Side-chain choices for a minibinder against an archaeal NIPSNAP protein

The target is a NIPSNAP domain-containing protein from Candidatus Bathyarchaeota archaeon, possibly just one domain of it, and the binder is a 72-residue minibinder. All structures and changes in binding described here are computed, not measured.

Target sequence: MAIFLLDTWTVVKGKEAENEEVVRQILQYGSKHPEAFKLVKSLRCFRQGIGGKPPGRFVLVTEFESLHDTEEFFKKIKGDSEWRKIERKWREVMDATTSESLLWADIFRELWTEK

Starting binder: FPFYPYTIENKKGKKAPVLYNEDYMNPEQKKEMKRLIDEYKNGKLTAEELSEKASKLAKRALIEFKEAEKKQ

Modelled complex:
């Protein structure tokens, strides 16, 4: 079952430049560490356009093939000190009061493959 | 990642994902999260109740952790 982890946040006022650096570091880490990210089917980061509340949201979308792969990925990344440094910077720029993490299933993919 | 996923299976074999991060939790918050998970395992909470309560606790822990970091 395809799983999408959606991490949503807004940026602490005044830390917009630091947030841009964090997003870039996430992208660079993923491209430079394929063994750590081999379980990640896709990684995308969206900035909110027009509409929605609160305004100014970012969403990191991490795709896995299964909940098992999701858990295995997190076991690997938790032990990686370079990634943990990026996580610390990310925590500094995110407004925790607006943060949300969700696991969503791709229901169209599930419907297509169940035949 | 602000929270890490865990899959909790109750005594009826129903699986519920929860998202939290122990790095942000003090000992009291860790005990409360364990209590919520145990209540789900024992059938005293539905998956929806576990998700709601655990998410609220995890988010509160992150907020408090960040506040403590600022005061250093």
């Amino acid at each position: 079952m395809a799983i999408f982890l959606l991490d949503t946040w807004t940026v602490v006022k005044g830390k917009e430049a630091e947030n841009e650096e964090v997003v870039r570091q996430i992208l660079q880490y993923g491209s430079k560490h394929p063994e750590a990210f081999k379980l990640v089917k896709s990684l995308r980061c969206f900035r909110q356009g027009i509409g929605g509340k609160p305004p100014g949201r970012f969403v990191l979308v991490t795709e896995f093939e299964s909940l098992h792969d999701t858990e295995e990925f997190f076991k690997k990344i938790k032990g990686d000190s370079e990634w943990r440094k990026i996580e610390r910077k990310w925590r500094e720029v995110m407004d925790a009061t607006t943060s949300e993490s969700l696991l969503w299933a791709d229901i169209f993919r599930e419907l297509w493959t169940e035949k | 990642f602000p929270f890490y996923p865990y899959t909790i299976e109750n005594k009826k074999g129903k699986k519920a994902p929860v998202l939290y991060n122990e790095d942000y939790m003090n000992p009291e918050q860790k005990k409360e999260m364990k209590r919520l998970i145990d209540e789900y395992k024992n059938g005293k909470l539905t998956a929806e109740e576990l998700s709601e309560k655990a998410s609220k606790l995890a988010k509160r822990a992150l907020i408090e952790f960040k506040e403590a970091e600022k005061k250093q």

The site combines strand residues of the target (L5, D7, L60, T62, S101, L103) with helical stretches from L67 to K78 and W83 to T98. It offers aromatic surface at F73, F74, W83 and W90, and charges at E71, R84, E87 and R91. The binder meets it with its N-terminal loop, two strands, a later loop and its second helix. Each trial is compared with the reference, meaning the best design so far, which is initially the starting binder. Substitutions always refer to the binder.

1. F3Y/F65M is predicted to impair binding. In the N-terminal loop, F3 only grazes target F74 and S101, whereas tyrosine rests against S101. In the second helix, methionine keeps the contact F65 makes with target R91. Elsewhere, hydrogen bonds from binder Y4 to target R84 and binder Y24 to target R91 disappear. Those losses may matter, but neither substitution can be singled out, and the pair is dropped.

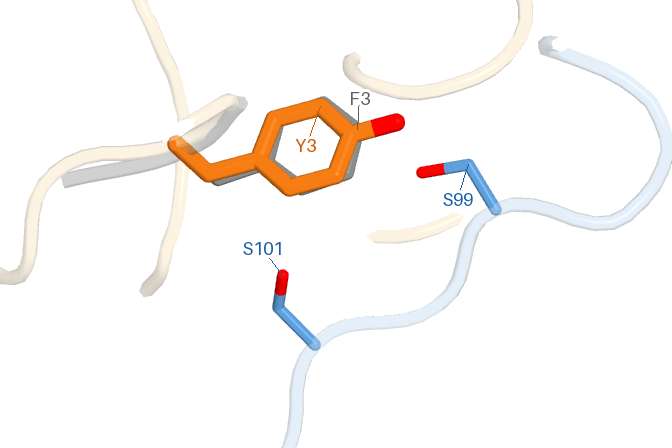
F3Y near target S99 and S101, with the old side chain in gray, the new one in orange and target residues in blue. These views use one predicted model apiece and draw its polar contacts as dashes; the description keeps to bonds found in a majority of the models.

2. F1L is predicted to leave binding about the same. The N-terminal phenylalanine sits among target L5, F73, F74, W83 and W90, with a backbone hydrogen bond to E87. Leucine lies instead against target D7, W90, M94 and S99 to S101, and its backbone bonds to D7. The new contacts may make up for leaving most of the aromatic cluster. The reference keeps F1.

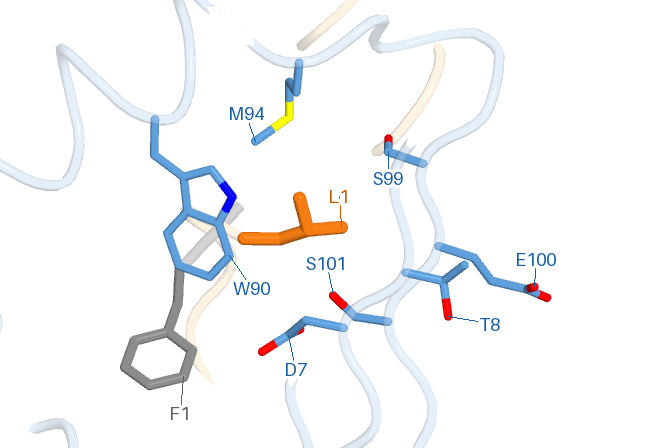
F1L with target D7, W90, M94 and S99 to S101.

3. With L19Q, the design is expected to be a weaker binder. L19, on the second strand, covers target S101, L102 and L103. Glutamine gains a hydrogen bond to S101 and still touches L103, but loses L102. The bond probably does not repay the cost of putting a polar amide on partly hydrophobic surface, and leucine stays.

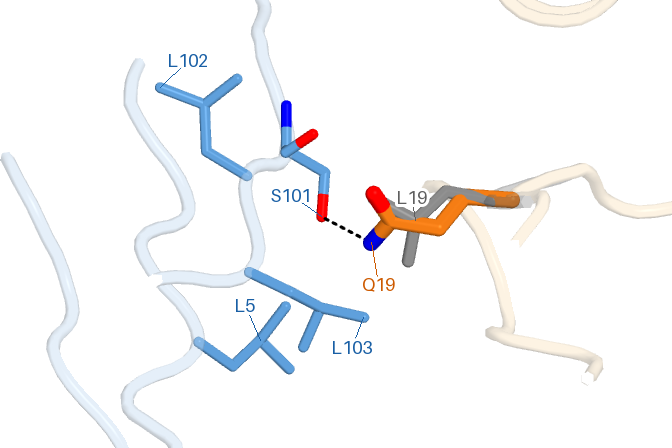
L19Q with target L5, S101, L102 and L103.

4. F3L makes no appreciable difference to predicted binding. Leucine settles against target S101, which the phenylalanine only brushes, while binder F1 picks up target L60 and binder P2 picks up D7. The aromatic ring at this loop position thus seems dispensable, but the extra contacts bring no advantage and the reference is unchanged.

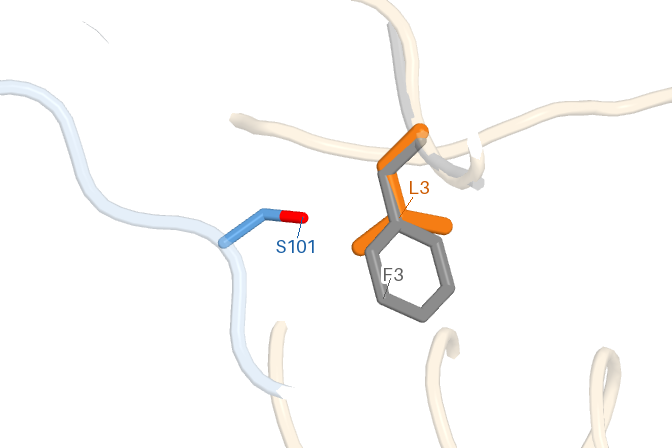
F3L beside target S101.

5. P2E/L62Y is predicted to diminish binding. In the reference, P2 in the N-terminal loop lies against target W90 and M94, and L62 in the second helix meets target R91 and A96. The variant cannot be placed reliably, so its contacts are unknown. A charge beside hydrophobic residues or a bulky ring in place of leucine could each be responsible. Neither is kept.

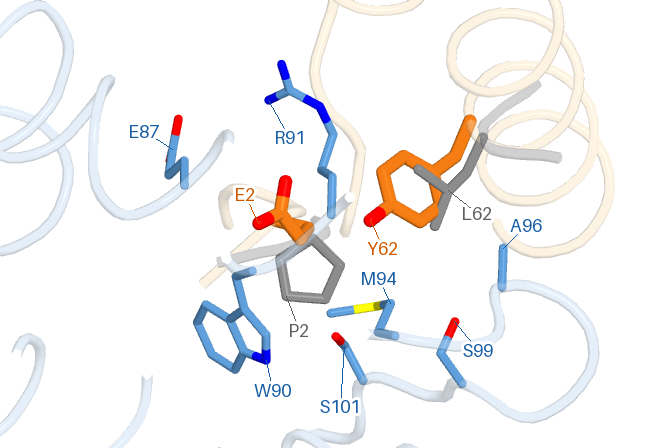
P2E/L62Y with target residues including W90, R91, M94 and A96.

6. P5L/T7L is predicted to improve binding. Both positions are on the first strand. P5 touches target T70 and F74, and leucine extends that reach to E71 and L103. At position 7, leucine gives up threonine's side-chain hydrogen bond to target E71, keeps the backbone one, and lies against L67 and E71. Binder F1 also shifts toward target L60 and T62, losing W90 and its bond to E87, and binder Y4 loses its bond to R84.

Better coverage of hydrophobic surface plausibly outweighs the lost hydrogen bonds, although the credit cannot be divided between the leucines. This design becomes the reference.

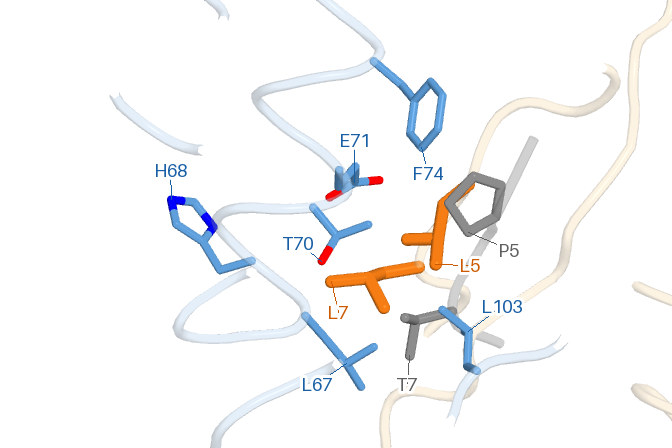
P5L/T7L with target L67, T70, E71, F74 and L103.

7. For E39L/K71A, predicted binding is essentially unchanged. The positions lie in the binder's first and second helices, respectively, and neither makes lasting contact with the target before or after. Removing these charges away from the interface offers no evident benefit, so the pair is left behind.

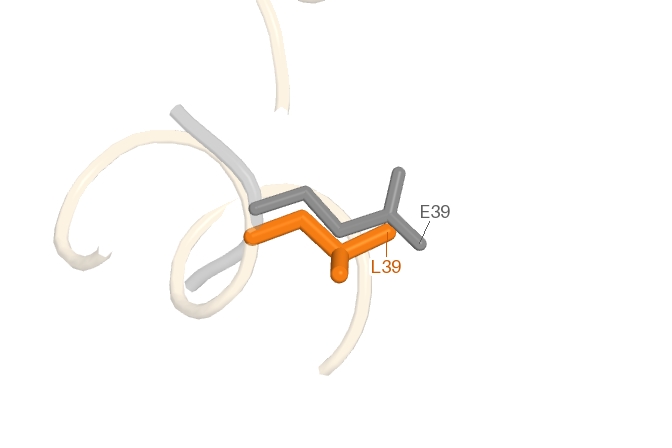
E39L, with no target residue close enough to be drawn.

8. L5S/Y24W gives what is expected to be a weaker binder. Of the first-strand leucine's partners on the target, T70, E71, F74 and L103, the small serine retains only F74. At loop position 24, tryptophan still lies against target E87 and R91 but lacks the hydrogen bond that tyrosine makes to E87 in this reference. Uncovering the patch beneath position 5 is a likely cost, though either substitution could contribute. Both are discarded.

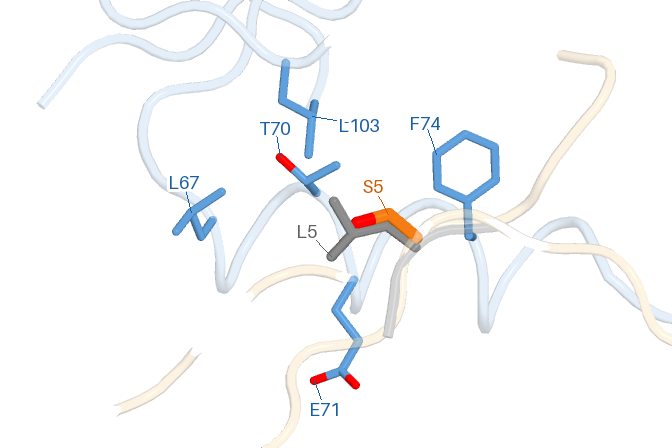
L5S with target L67, T70, E71, F74 and L103.

9. K59L is predicted to impair binding. From the second helix, lysine hydrogen-bonds to the backbone of target T97 and S99 and rests against T97. Leucine has no side-chain donor and only skims target A96 and S99. Exposed backbone carbonyls suit a long side chain with an amino tip, which probably explains the loss. K59 stays.

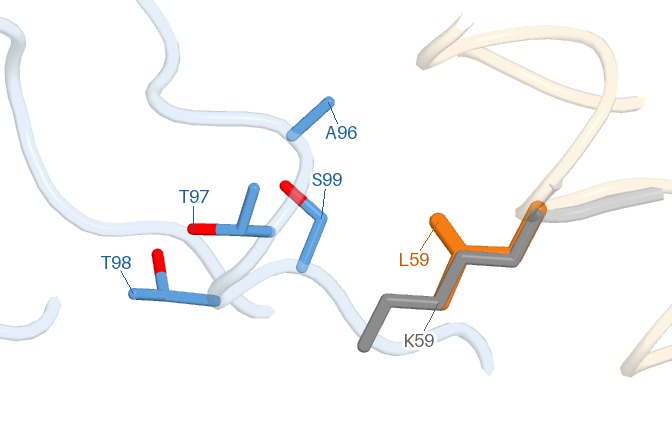
K59L with target A96, T97, T98 and S99.

10. F1R/K59Q/F65D is predicted to diminish binding sharply. In the reference, F1 occupies a pocket lined by target L5, L60, T62, F73, F74, I77 and W83, K59 bonds to the target backbone, and F65 leans on target R91. No dependable pose emerges for the variant. It puts charges in place of both aromatic rings and shortens the hydrogen-bond donor, any of which might hurt. None is carried forward.

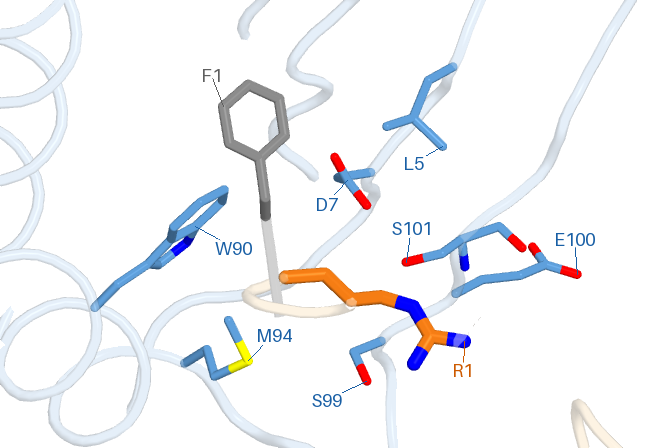
F1R, with the variant laid onto the reference's pose, near target L5, D7, W90, M94 and S99 to S101.

11. The P2Q variant is expected to be a weaker binder. Proline here touches target D7 and W90, while glutamine touches W90 and M94. Binder F1 gains a backbone hydrogen bond to target D7 and a contact with F37, so the contacts do not readily explain the result. Proline may help by stiffening the N-terminal loop, and it is retained.

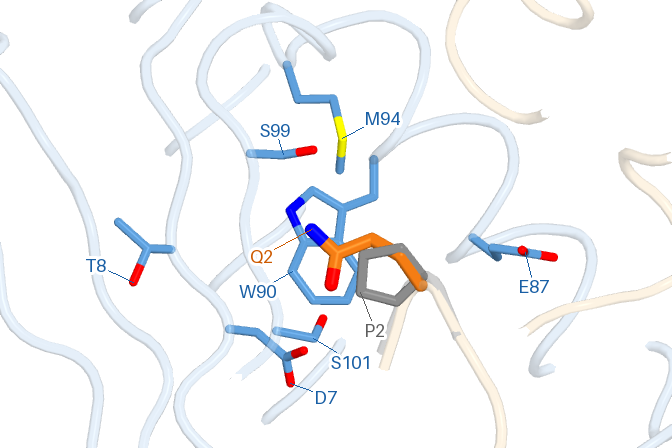
P2Q with target residues including D7, E87, W90 and M94.

12. L5F/F65V is predicted to impair binding. Phenylalanine at position 5 keeps all of leucine's partners and adds target L67, while valine at 65 scarcely reaches target R91. Binder P17 also loses target L67, and binder Y24 loses its hydrogen bond to E87. The ring may crowd the strand, or the short valine may leave R91 poorly covered. The trial cannot separate these possibilities, and the reference stands.

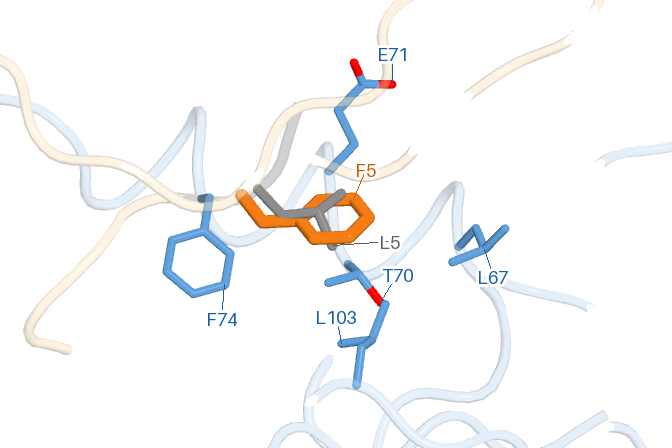
L5F with target L67, T70, E71, F74 and L103.

13. L5Q on its own is predicted to diminish binding. Glutamine still reaches target T70, F74 and L103, but no longer E71, and it forms no hydrogen bond to the target. Since it is close to leucine in size, the likely problem is a polar amide left unsatisfied against hydrophobic residues. Leucine remains.

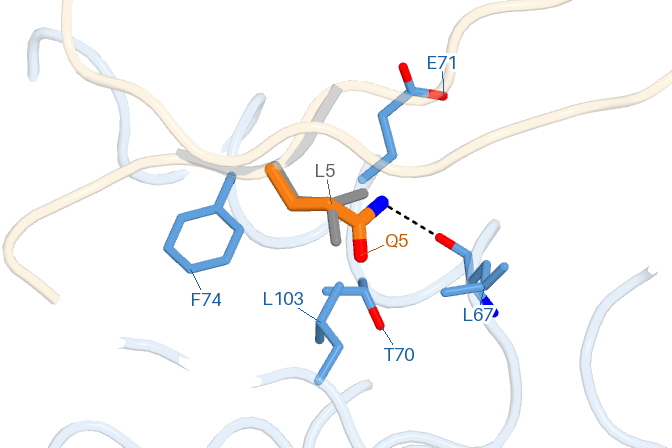
L5Q with target L67, T70, E71, F74 and L103.

14. With L5H, the design is expected to be a much weaker binder. Histidine touches target L67, T70, E71 and F74 and hydrogen-bonds to the backbone of E71. However, it loses target L103, and binder L19 loses its contact with target L5. A flat, polar ring apparently fits less well than leucine between the target's helix and strand, even with a new hydrogen bond. It is not kept.

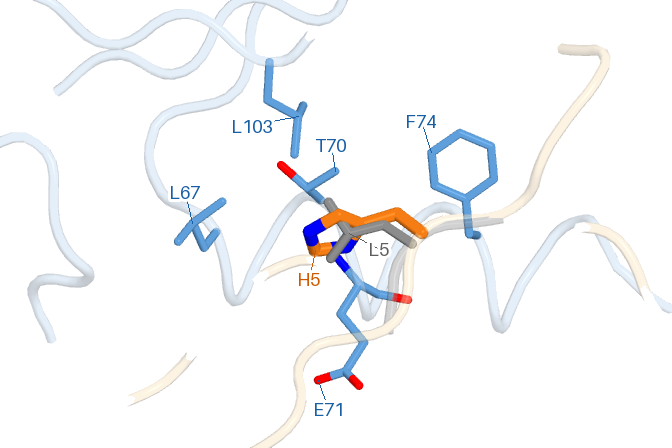
L5H with target L67, T70, E71, F74 and L103.

15. N10D is predicted to have little effect on binding. The position is on the first strand, but neither asparagine nor aspartate stays in touch with the target. The added negative charge seems to be tolerated without being useful, and the reference keeps N10.

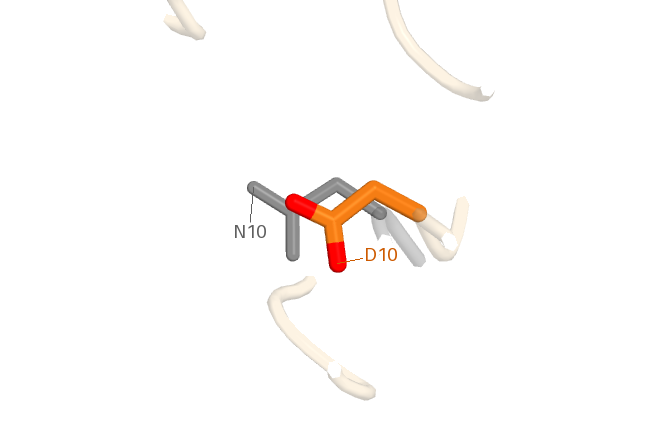
N10D, with no target residue near enough to show.

16. K34D likewise leaves predicted binding about where it is. This first-helix position has no persistent target contact as either lysine or aspartate, which probably explains why even a charge reversal matters so little. The reference is unchanged.

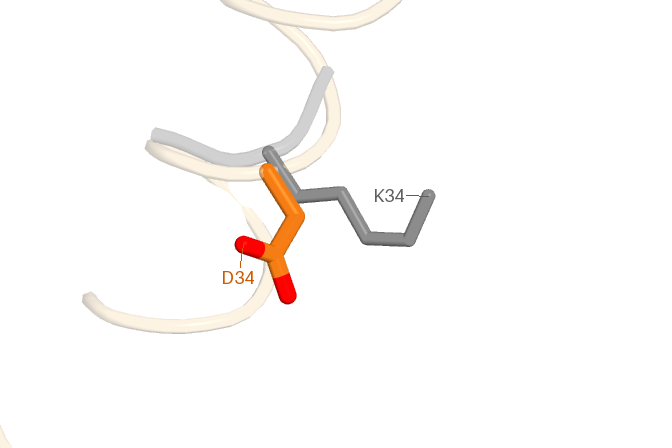
K34D, with no target residue within drawing range.

17. F1W/L5Y is predicted to impair binding severely. Tryptophan keeps most of F1's pocket, loses target L5, adds F37 and L43, and hydrogen-bonds to T62. Tyrosine at binder position 5 touches the same residues as leucine, and binder K66 loses its side-on contact with target R91. The contacts alone do not account for so large a drop. The bigger rings may strain the fit or bury polar groups unfavorably, but neither can be blamed individually. Both are dropped.

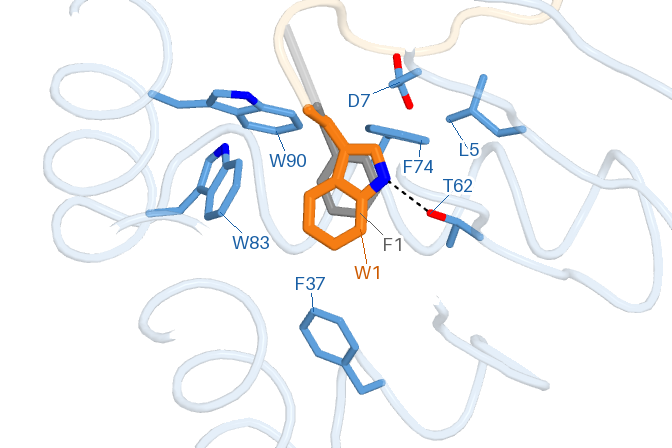
F1W with target L5, D7, F37, T62, F74, W83 and W90.

18. Y6R/K34D/E49Q is predicted to boost binding. On the first strand, Y6 hydrogen-bonds to target K78, whereas arginine only grazes E71. Positions 34 and 49, in the first and second helices, remain out of steady contact. Binder F1 regains target W90 and its backbone bond to E87, binder Y4 gains I77, and binder Y24 loses its bond to E87.

K34D alone made no clear difference in trial 16, which points toward Y6R, E49Q or the combination. Reseating of the N-terminus or a more favorable charge near target E71 might help, but the cause is unresolved. All three substitutions enter the reference.

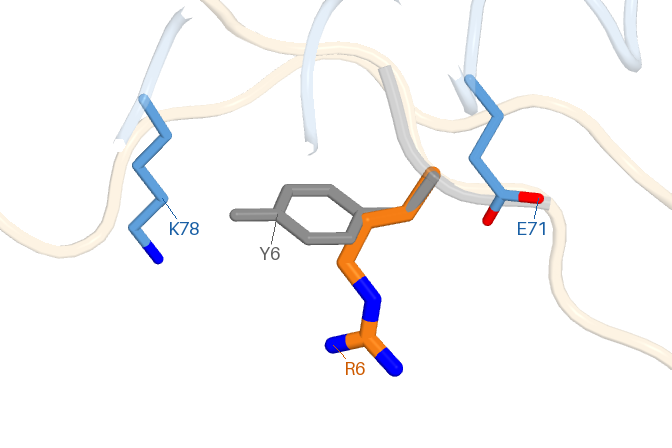
Y6R with target E71 and K78.

19. Y24Q yields what is expected to be a stronger binder. In this reference, the loop tyrosine lies against target R91 and hydrogen-bonds to it. Glutamine hardly reaches R91, and binder Y4 also loses target I77, so the contacts do not explain the gain. A smaller, flexible residue may leave R91 freer to settle against the binder's second helix, though that is speculation. The substitution is kept.

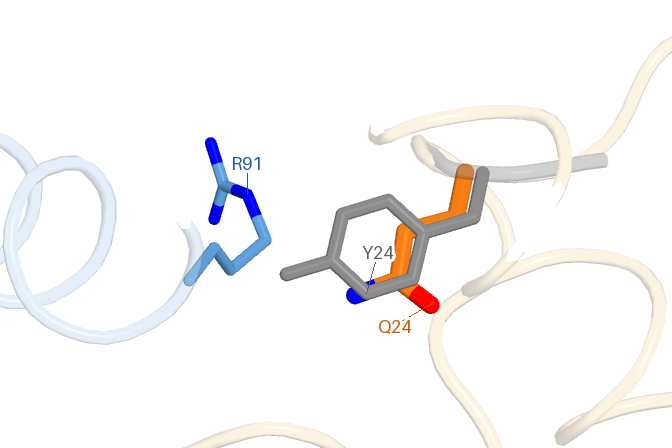
Y24Q beside target R91.

The best design overall is the one from trial 19. It carries P5L/Y6R/T7L/Y24Q/K34D/E49Q, has a confidently modelled interface, and is expected to be a far stronger binder than the starting design.

Final binder: FPFYLRLIENKKGKKAPVLYNEDQMNPEQKKEMDRLIDEYKNGKLTAEQLSEKASKLAKRALIEFKEAEKKQ

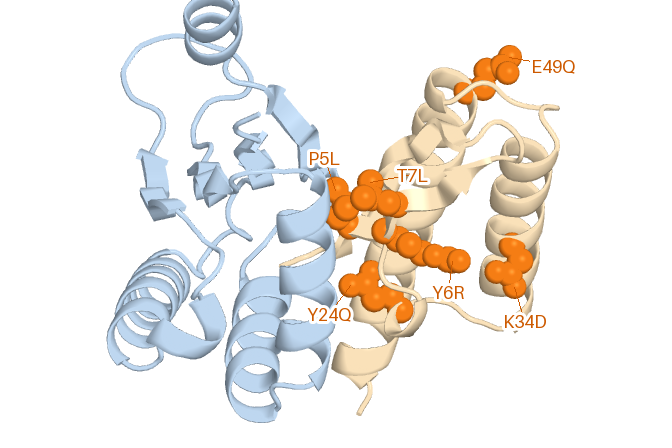
The final complex, with the target in pale blue, the binder in pale orange and the side chains that differ from the start as orange spheres.

For this target, the predictions favor nonpolar side chains of moderate size along the binder's strands. Leucine at position 5 covers target T70, E71, F74 and L103. Glutamine and histidine each do worse there, as do combinations containing serine, phenylalanine or tyrosine. Leucine at 7, introduced with it, covers target L67 and E71, and position 19 prefers leucine to glutamine. At the N-terminus, the predictions favor proline at 2 and a hydrophobic residue at 1, where phenylalanine fills the target's aromatic pocket and leucine does about as well in the starting design by lying elsewhere. Binder Y4, never varied, adds contacts with target F74, K78 and E87.

On the second helix, the predictions favor lysine at 59 for bonding to the backbone of target T97 and S99. Binder L62, I63, F65 and K66 cover the region around target R91, A96 and T97, and binder E69 forms a salt bridge with R91, although none of these is tested alone. Position 24 does better with glutamine than tyrosine, despite making less contact.

The main things to avoid, on these predictions, are polar groups on the hydrophobic patch under the strands, a nonpolar residue at 59, and enlarging positions 1 and 5 together. An extra hydrogen bond or a longer list of contacts is not in itself a sign of better predicted binding.